# Interface edits in a minibinder designed against ParE

The target was the plasmid stabilization protein ParE from Pseudomonadota.

Target sequence: MSVTVDFTTEAIRDLSAIARYTDDTWGREQAFRYAELLNKRFVDIAEGRLFSKVLFPKYPHVRVCRCEHHYIFFMSPPESRKPVILGVLHERMNLLARLKDRL

Starting binder sequence: MYEEILKLLSLDQAKEYLEIVEEGKEKGLKKVSKGKEAYASFQLQVIIFADSQGVEIPESFSFSSRVLKTAEEVEKAFDEAASEVKKEIKKLQ

The predicted pose of the binder on its target:
């Protein structure tokens, strides 16, 4: 079974940094496990099968859900049913500061 | 595109990526043998790998993720992904 999710370039950069960090810090085994958890969340987002919320009222079209130590920010453009992943940010980051340049 | 990113890799990078794909296959087989699902996106995986190597990647993408439930599904998906890497390695040798 296949589902489709779009990623911005910024979201790809976030994922690359996570992959490097987890591999460097905990090794290749844990990096694979973390990447698979993220992939499962992307499938859940595409299928509409998870709880998400609007974290920033100024941006009511941007929804967030959690995967382990990261927040996944996404939107579904009105002309498309396919969600767009805007960012994958560590829970300790200044989330609004990191996101508003992308919005 | 998976194939477009593979063409940007050096021989050593392509060999390393092949090892990553084969490791993913082994882990996927183990997971489905326990009755769990494996999740894979080969286009996303190769883009993330390429970026980690300092390879310049294209701008925003649309990727598909696959849900794999059986050993046959895992083998088919990962063997297809590996075959494209092996093809690129052959061209570089």

All structures and binding effects described here were computed, not measured.

## 1. Candidate S62→H

Binder S62, on strand 2, formed hydrogen bonds with target D6 and K82. In the S62→H variant, the predicted interaction with the target was preserved. Histidine kept both partners, suggesting that either polar side chain could serve here. Elsewhere, binder E23 packed against target R28 and binder I48 gained a backbone hydrogen bond to target S16, while binder F61 lost its backbone pairing with target F7. The starting design remained the current lead.

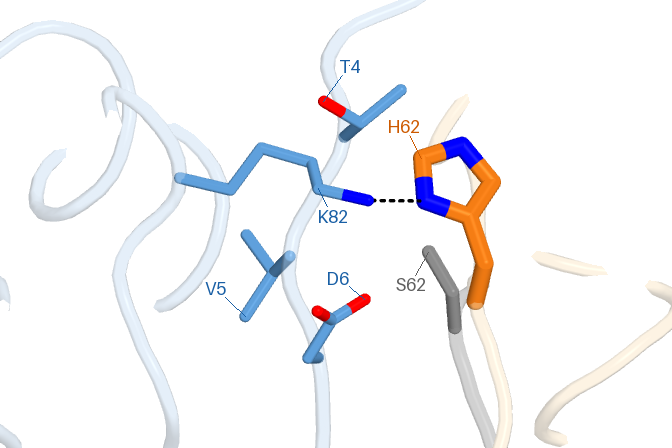
S62→H is shown with target T4, V5, D6 and K82, with the old side chain in gray, the new one in orange and target residues in blue. Only one of the repeated predictions is pictured each time, with dashes for its possible hydrogen bonds; some don't hold up in repeat predictions, and the text doesn't count them.

## 2. Candidate E23→A/D51→P

Binder E23, on helix 2, formed a salt bridge with target R28 and lay against F32. Binder D51, on helix 3, formed a salt bridge with target R13 and both touched and hydrogen-bonded to S16. The sequence containing E23→A/D51→P was predicted to bind the target more loosely and was set aside.

Its placement on the target was too uncertain to assign new contacts. Removing acidic groups opposite arginines could have been costly, and proline may have distorted the helix, but the two edits could not be judged separately.

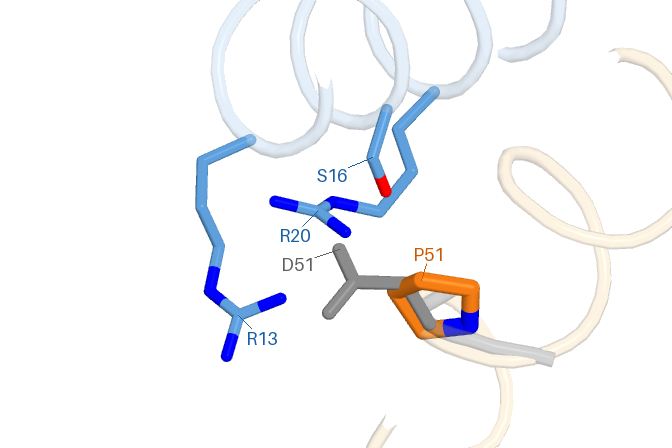
D51→P is shown with target R13, S16 and R20, with the variant superimposed on the earlier design's pose.

## 3. Candidate S65→I

Binder S65, on strand 2, paired with target V3 through backbone hydrogen bonding. The short version for S65→I: much better predicted binding.

Isoleucine kept the pairing and added side-chain contacts with target N39, F42 and V43. Its branched hydrocarbon probably covered a largely nonpolar patch that serine was too small to fill, so that a single residue engaged both a strand and a helix of the target. This candidate became the current lead.

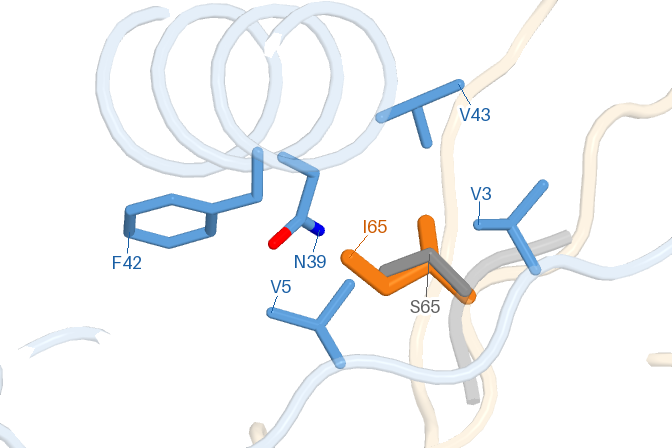
S65→I is shown with target V3, V5, N39, F42 and V43.

## 4. Candidate Y39→N

Binder Y39, on strand 1, rested against target N39, K40 and V43 and made backbone hydrogen bonds to target E36 and N39. Modeling suggested that, upon Y39→N, the binder lost affinity for the target.

Asparagine only grazed target N39, K40 and V43, probably because it lacked the reach and broad surface of the ring. Binder E23 also lost contact with target R28 and F32, and binder K27 no longer packed against target E29, although binder Q45 reached target F32. Tyrosine was retained.

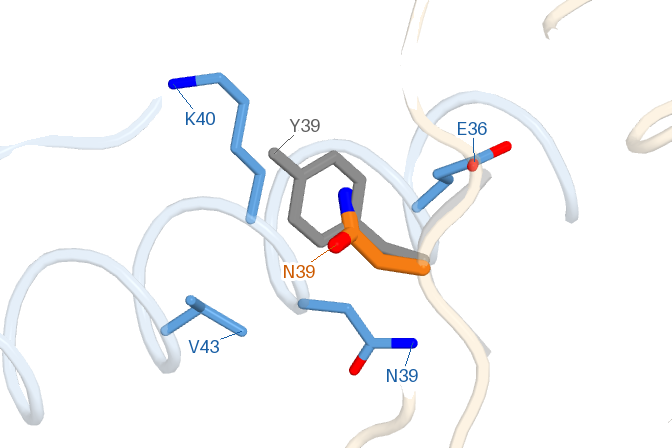
Y39→N is shown with target E36, N39, K40 and V43.

## 5. Candidate I20→F

Binder I20, on helix 2, contacted target F32. In the I20→F variant, the modeled interaction with the target was about as strong as before. Phenylalanine lay against target R28 instead, plausibly exchanging one packing contact for another of similar value. The edit was not carried forward.

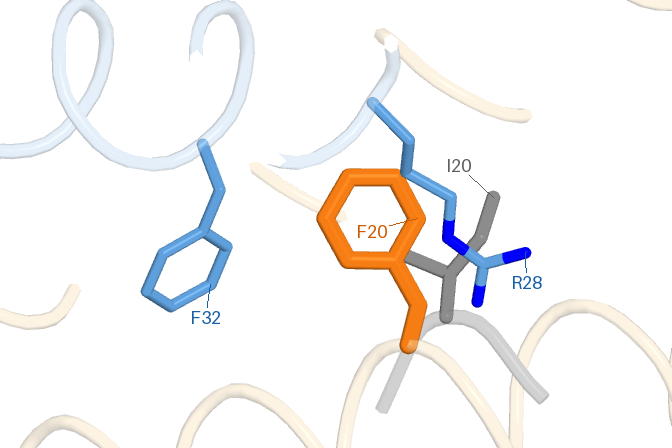
I20→F is shown with target R28 and F32.

## 6. Candidate R66→V

Binder R66, on strand 2, made only marginal contact with target M1 and S2. The sequence containing R66→V was predicted to bind with essentially unchanged tightness. Valine was similarly peripheral, and binder E59 gained a backbone hydrogen bond to target T9. Neither side chain at position 66 appeared to contribute much, and the current lead stood.

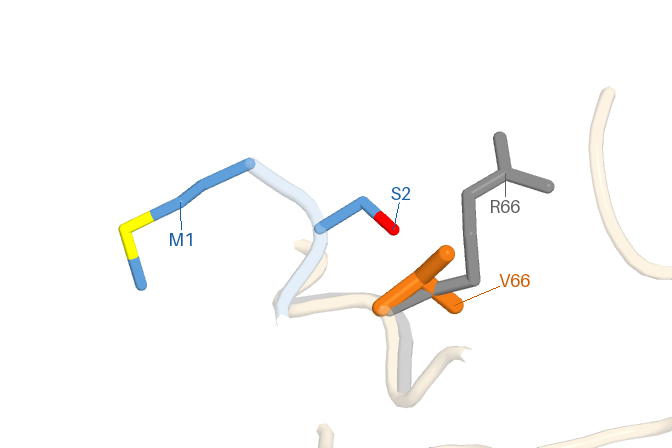
R66→V is shown with target M1 and S2.

## 7. Candidate S60→R

Binder S60, in the loop before strand 2, lightly brushed target F7 and T9. For S60→R, the prediction in brief was no change in binding. Arginine skimmed target F7, T8 and T9, and its added length and charge apparently found no firm partner. Serine was kept.

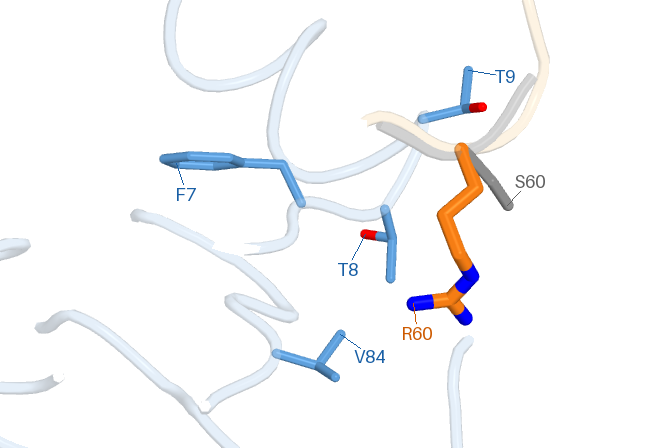
S60→R is shown with target F7, T8, T9 and V84.

## 8. Candidate S52→Q/I65→S

Binder S52, on helix 3, scarcely reached target S16. Binder I65 paired with the backbone of target V3 and packed against target N39, F42 and V43. Modeling suggested that, upon S52→Q/I65→S, the binder suffered a large loss of affinity.

Glutamine formed a hydrogen bond to the backbone of target S16. Serine at position 65 kept the strand pairing but gave up the contacts with the target helix. Given candidate 3, that loss was the likely cause, although the effect of glutamine was not isolated. Neither edit was adopted.

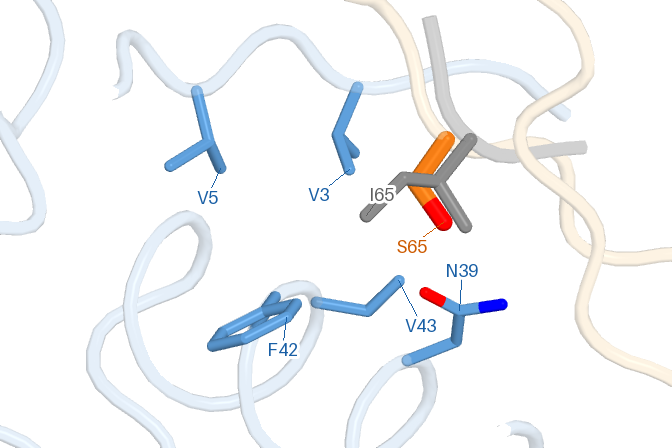
I65→S is shown with target V3, V5, N39, F42 and V43.

## 9. Candidate A40→L

Binder A40, on strand 1, had only a glancing contact with target N39. In the A40→L variant, the predicted interaction with the target was weakened.

Leucine found no consistent partner on the target, and the salt bridge between binder K27 and target E29 disappeared. The contacts did not clearly explain the result, though the larger side chain may have disturbed the binder's own packing. Alanine was retained.

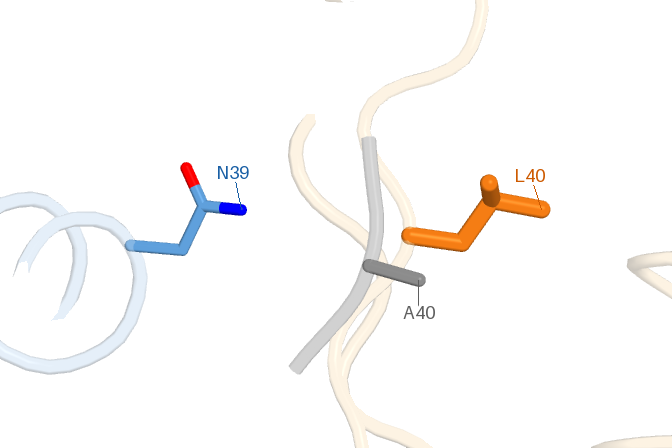
A40→L is shown with target N39.

## 10. Candidate F63→P

Binder F63, on strand 2, paired with the backbone of target V5 and packed against target F7 and I12. The sequence containing F63→P was predicted to bind the target more tightly and became the current lead.

Proline no longer reached target I12 but still touched F7 and hydrogen-bonded to V5, presumably through its carbonyl, since it has no amide hydrogen. Binder I57 now contacted target I12 and binder E59 made a backbone hydrogen bond to target T9, while binder K27 lost its salt bridge with target E29. Removing the bulky aromatic ring may have let the neighboring loop settle against the target.

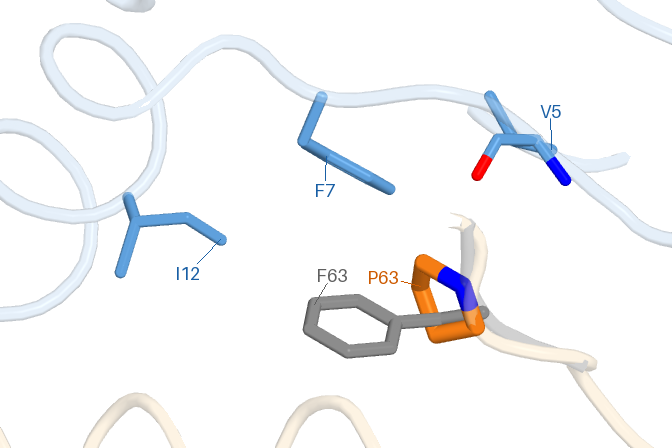
F63→P is shown with target V5, F7 and I12.

## 11. Candidate P63→I/I65→L

Binder P63 paired with target V5 and touched F7, while binder I65 paired with target V3 and touched N39, F42 and V43. The short version for P63→I/I65→L: no expected change in binding.

Isoleucine reproduced the contacts of proline. Leucine kept those of its predecessor, adding packing against target V3 and V5 and a backbone hydrogen bond to S2. Binder S62 and S64 gained hydrogen bonds to target K82 and S2, respectively. The extra contacts brought no clear benefit, perhaps because the site was already adequately filled. The current lead was unchanged.

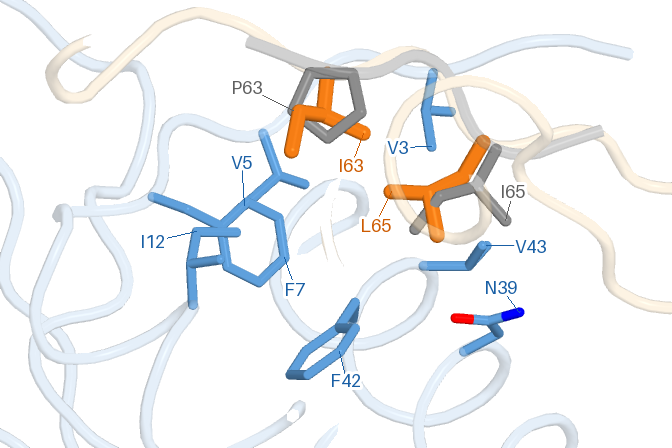
P63→I/I65→L is shown with target V3, V5, F7, I12, N39, F42 and V43.

## 12. Candidate K27→Y/P63→A

Binder K27, on helix 2, lay against target E29 and F32, and binder P63 contacted target V5 and F7. Modeling suggested that, upon K27→Y/P63→A, the binder gained affinity for the target.

Tyrosine kept the partners of lysine and also reached target R33. Alanine preserved the contacts of proline, while binder V67 lost its packing against target V43. An aromatic ring may suit the surface around target F32 and R33 better than a positive charge, and alanine may fit a strand more easily than proline, but neither edit was tested alone. Both were carried into the current lead.

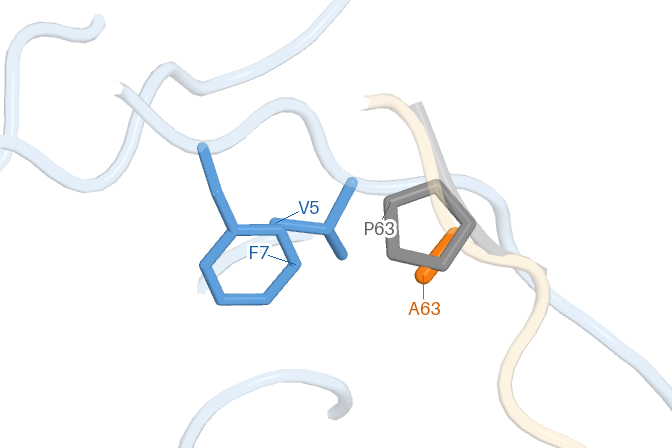
P63→A is shown with target V5 and F7.

## 13. Candidate I65→H

Binder I65 still paired with target V3 and sat against target N39, F42 and V43. In the I65→H variant, the computed interaction with the target was preserved.

Histidine kept these contacts and extended to target V5 and F7, while binder Y39 lost its backbone hydrogen bond to target N39. Tolerance of this polar ring suggested that filling the space mattered more than strictly aliphatic chemistry. Isoleucine stayed in the current lead.

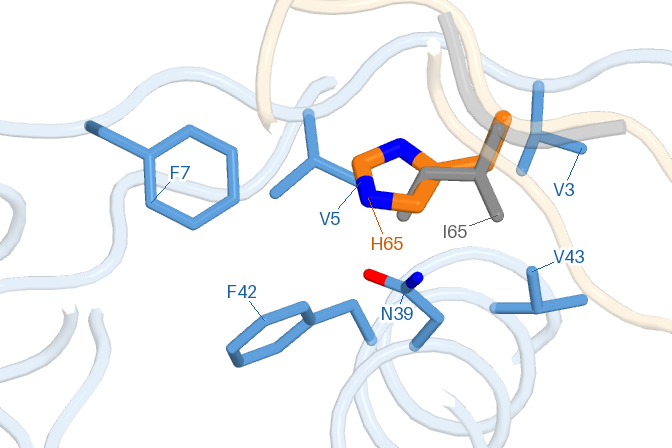
I65→H is shown with target V3, V5, F7, N39, F42 and V43.

## 14. Candidate K31→R/I47→L

Binder K31, on helix 2, packed against target E36 and formed a salt bridge with it. Binder I47, on helix 3, touched target I12. The sequence containing K31→R/I47→L was predicted to bind about as tightly as the current lead.

Both replacements kept the original contacts, consistent with conserved charge at one site and conserved hydrophobicity at the other. New packing appeared between binder Y27, D51 and V67 and target E36, R13 and V43, respectively. Neither edit was kept.

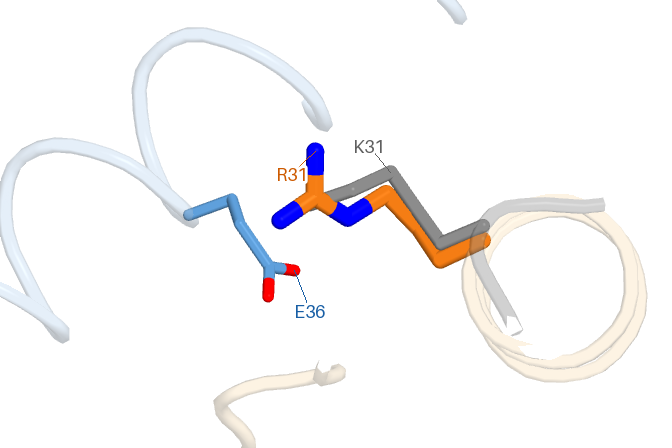
K31→R is shown with target E36.

## 15. Candidate A38→Y

Binder A38, on strand 1, only just reached target E36. For A38→Y, the prediction in brief was similar binding. The new tyrosine packed against target E36, but binder K31 and Y39 ceased to do so, suggesting that contact had merely been redistributed. Alanine was retained.

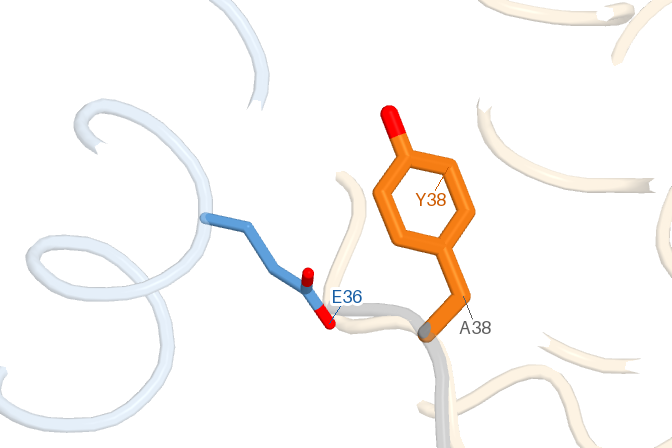
A38→Y is shown with target E36.

## 16. Candidate Y27→W/D51→E

Binder Y27 covered target E29, F32 and R33. Binder D51 formed a salt bridge with target R13 and met S16 through packing and a hydrogen bond. Modeling suggested that, upon Y27→W/D51→E, the binder retained its affinity for the target.

Tryptophan covered the same residues as tyrosine. Glutamate kept the hydrogen bond and lay against target I12, R13 and S16 without the salt bridge, and binder I48 gained a backbone hydrogen bond to target S16. The added contacts may have offset the lost ion pair. Neither edit was adopted.

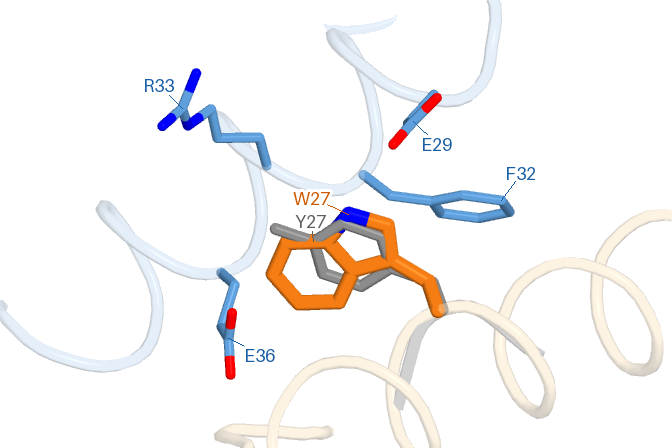
Y27→W is shown with target E29, F32, R33 and E36.

## Final design and interface preferences

The best design overall was candidate 12. It differed from the start by K27→Y/F63→A/S65→I, had far better predicted binding, and formed a confidently modeled interface.

Final binder sequence: MYEEILKLLSLDQAKEYLEIVEEGKEYGLKKVSKGKEAYASFQLQVIIFADSQGVEIPESFSASIRVLKTAEEVEKAFDEAASEVKKEIKKLQ

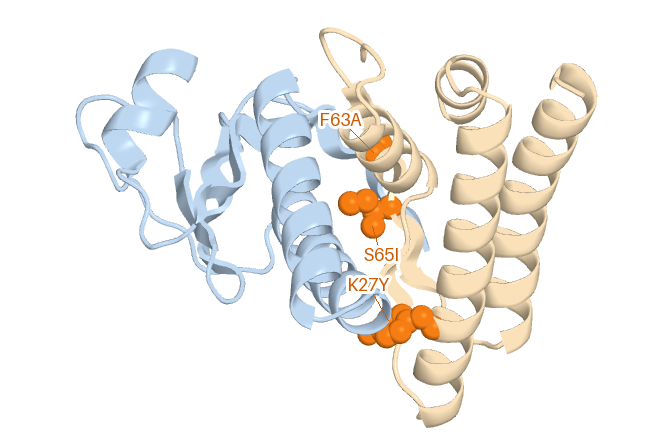
The final complex is shown with the target in pale blue, the binder in pale orange and the side chains that differ from the start as orange spheres.

The predictions favored a binder strand whose positions 61, 63, 65 and 67 paired with the backbones of target F7, V5, V3 and M1. The clearest preference was for a side chain at position 65 large enough to reach target N39, F42 and V43. Isoleucine served, as did histidine and, in a paired edit, leucine. At position 63, proline outranked phenylalanine, and alanine and isoleucine were accommodated alongside other edits.

Along the target surface from R28 to V43, the models favored tyrosine at binder position 39 and, less certainly, an aromatic residue at 27. Binder E23 and a basic residue at 31 complemented target R28 and E36. On binder helix 3, nonpolar residues at 44, 47 and 48 covered target F7, I12, L15 and F42, although 44 and 48 were never varied, and an acidic residue at 51 met target R13 and S16.

The predictions argued against serine at binder position 65, asparagine at 39, leucine at 40, and the combination of alanine at 23 with proline at 51.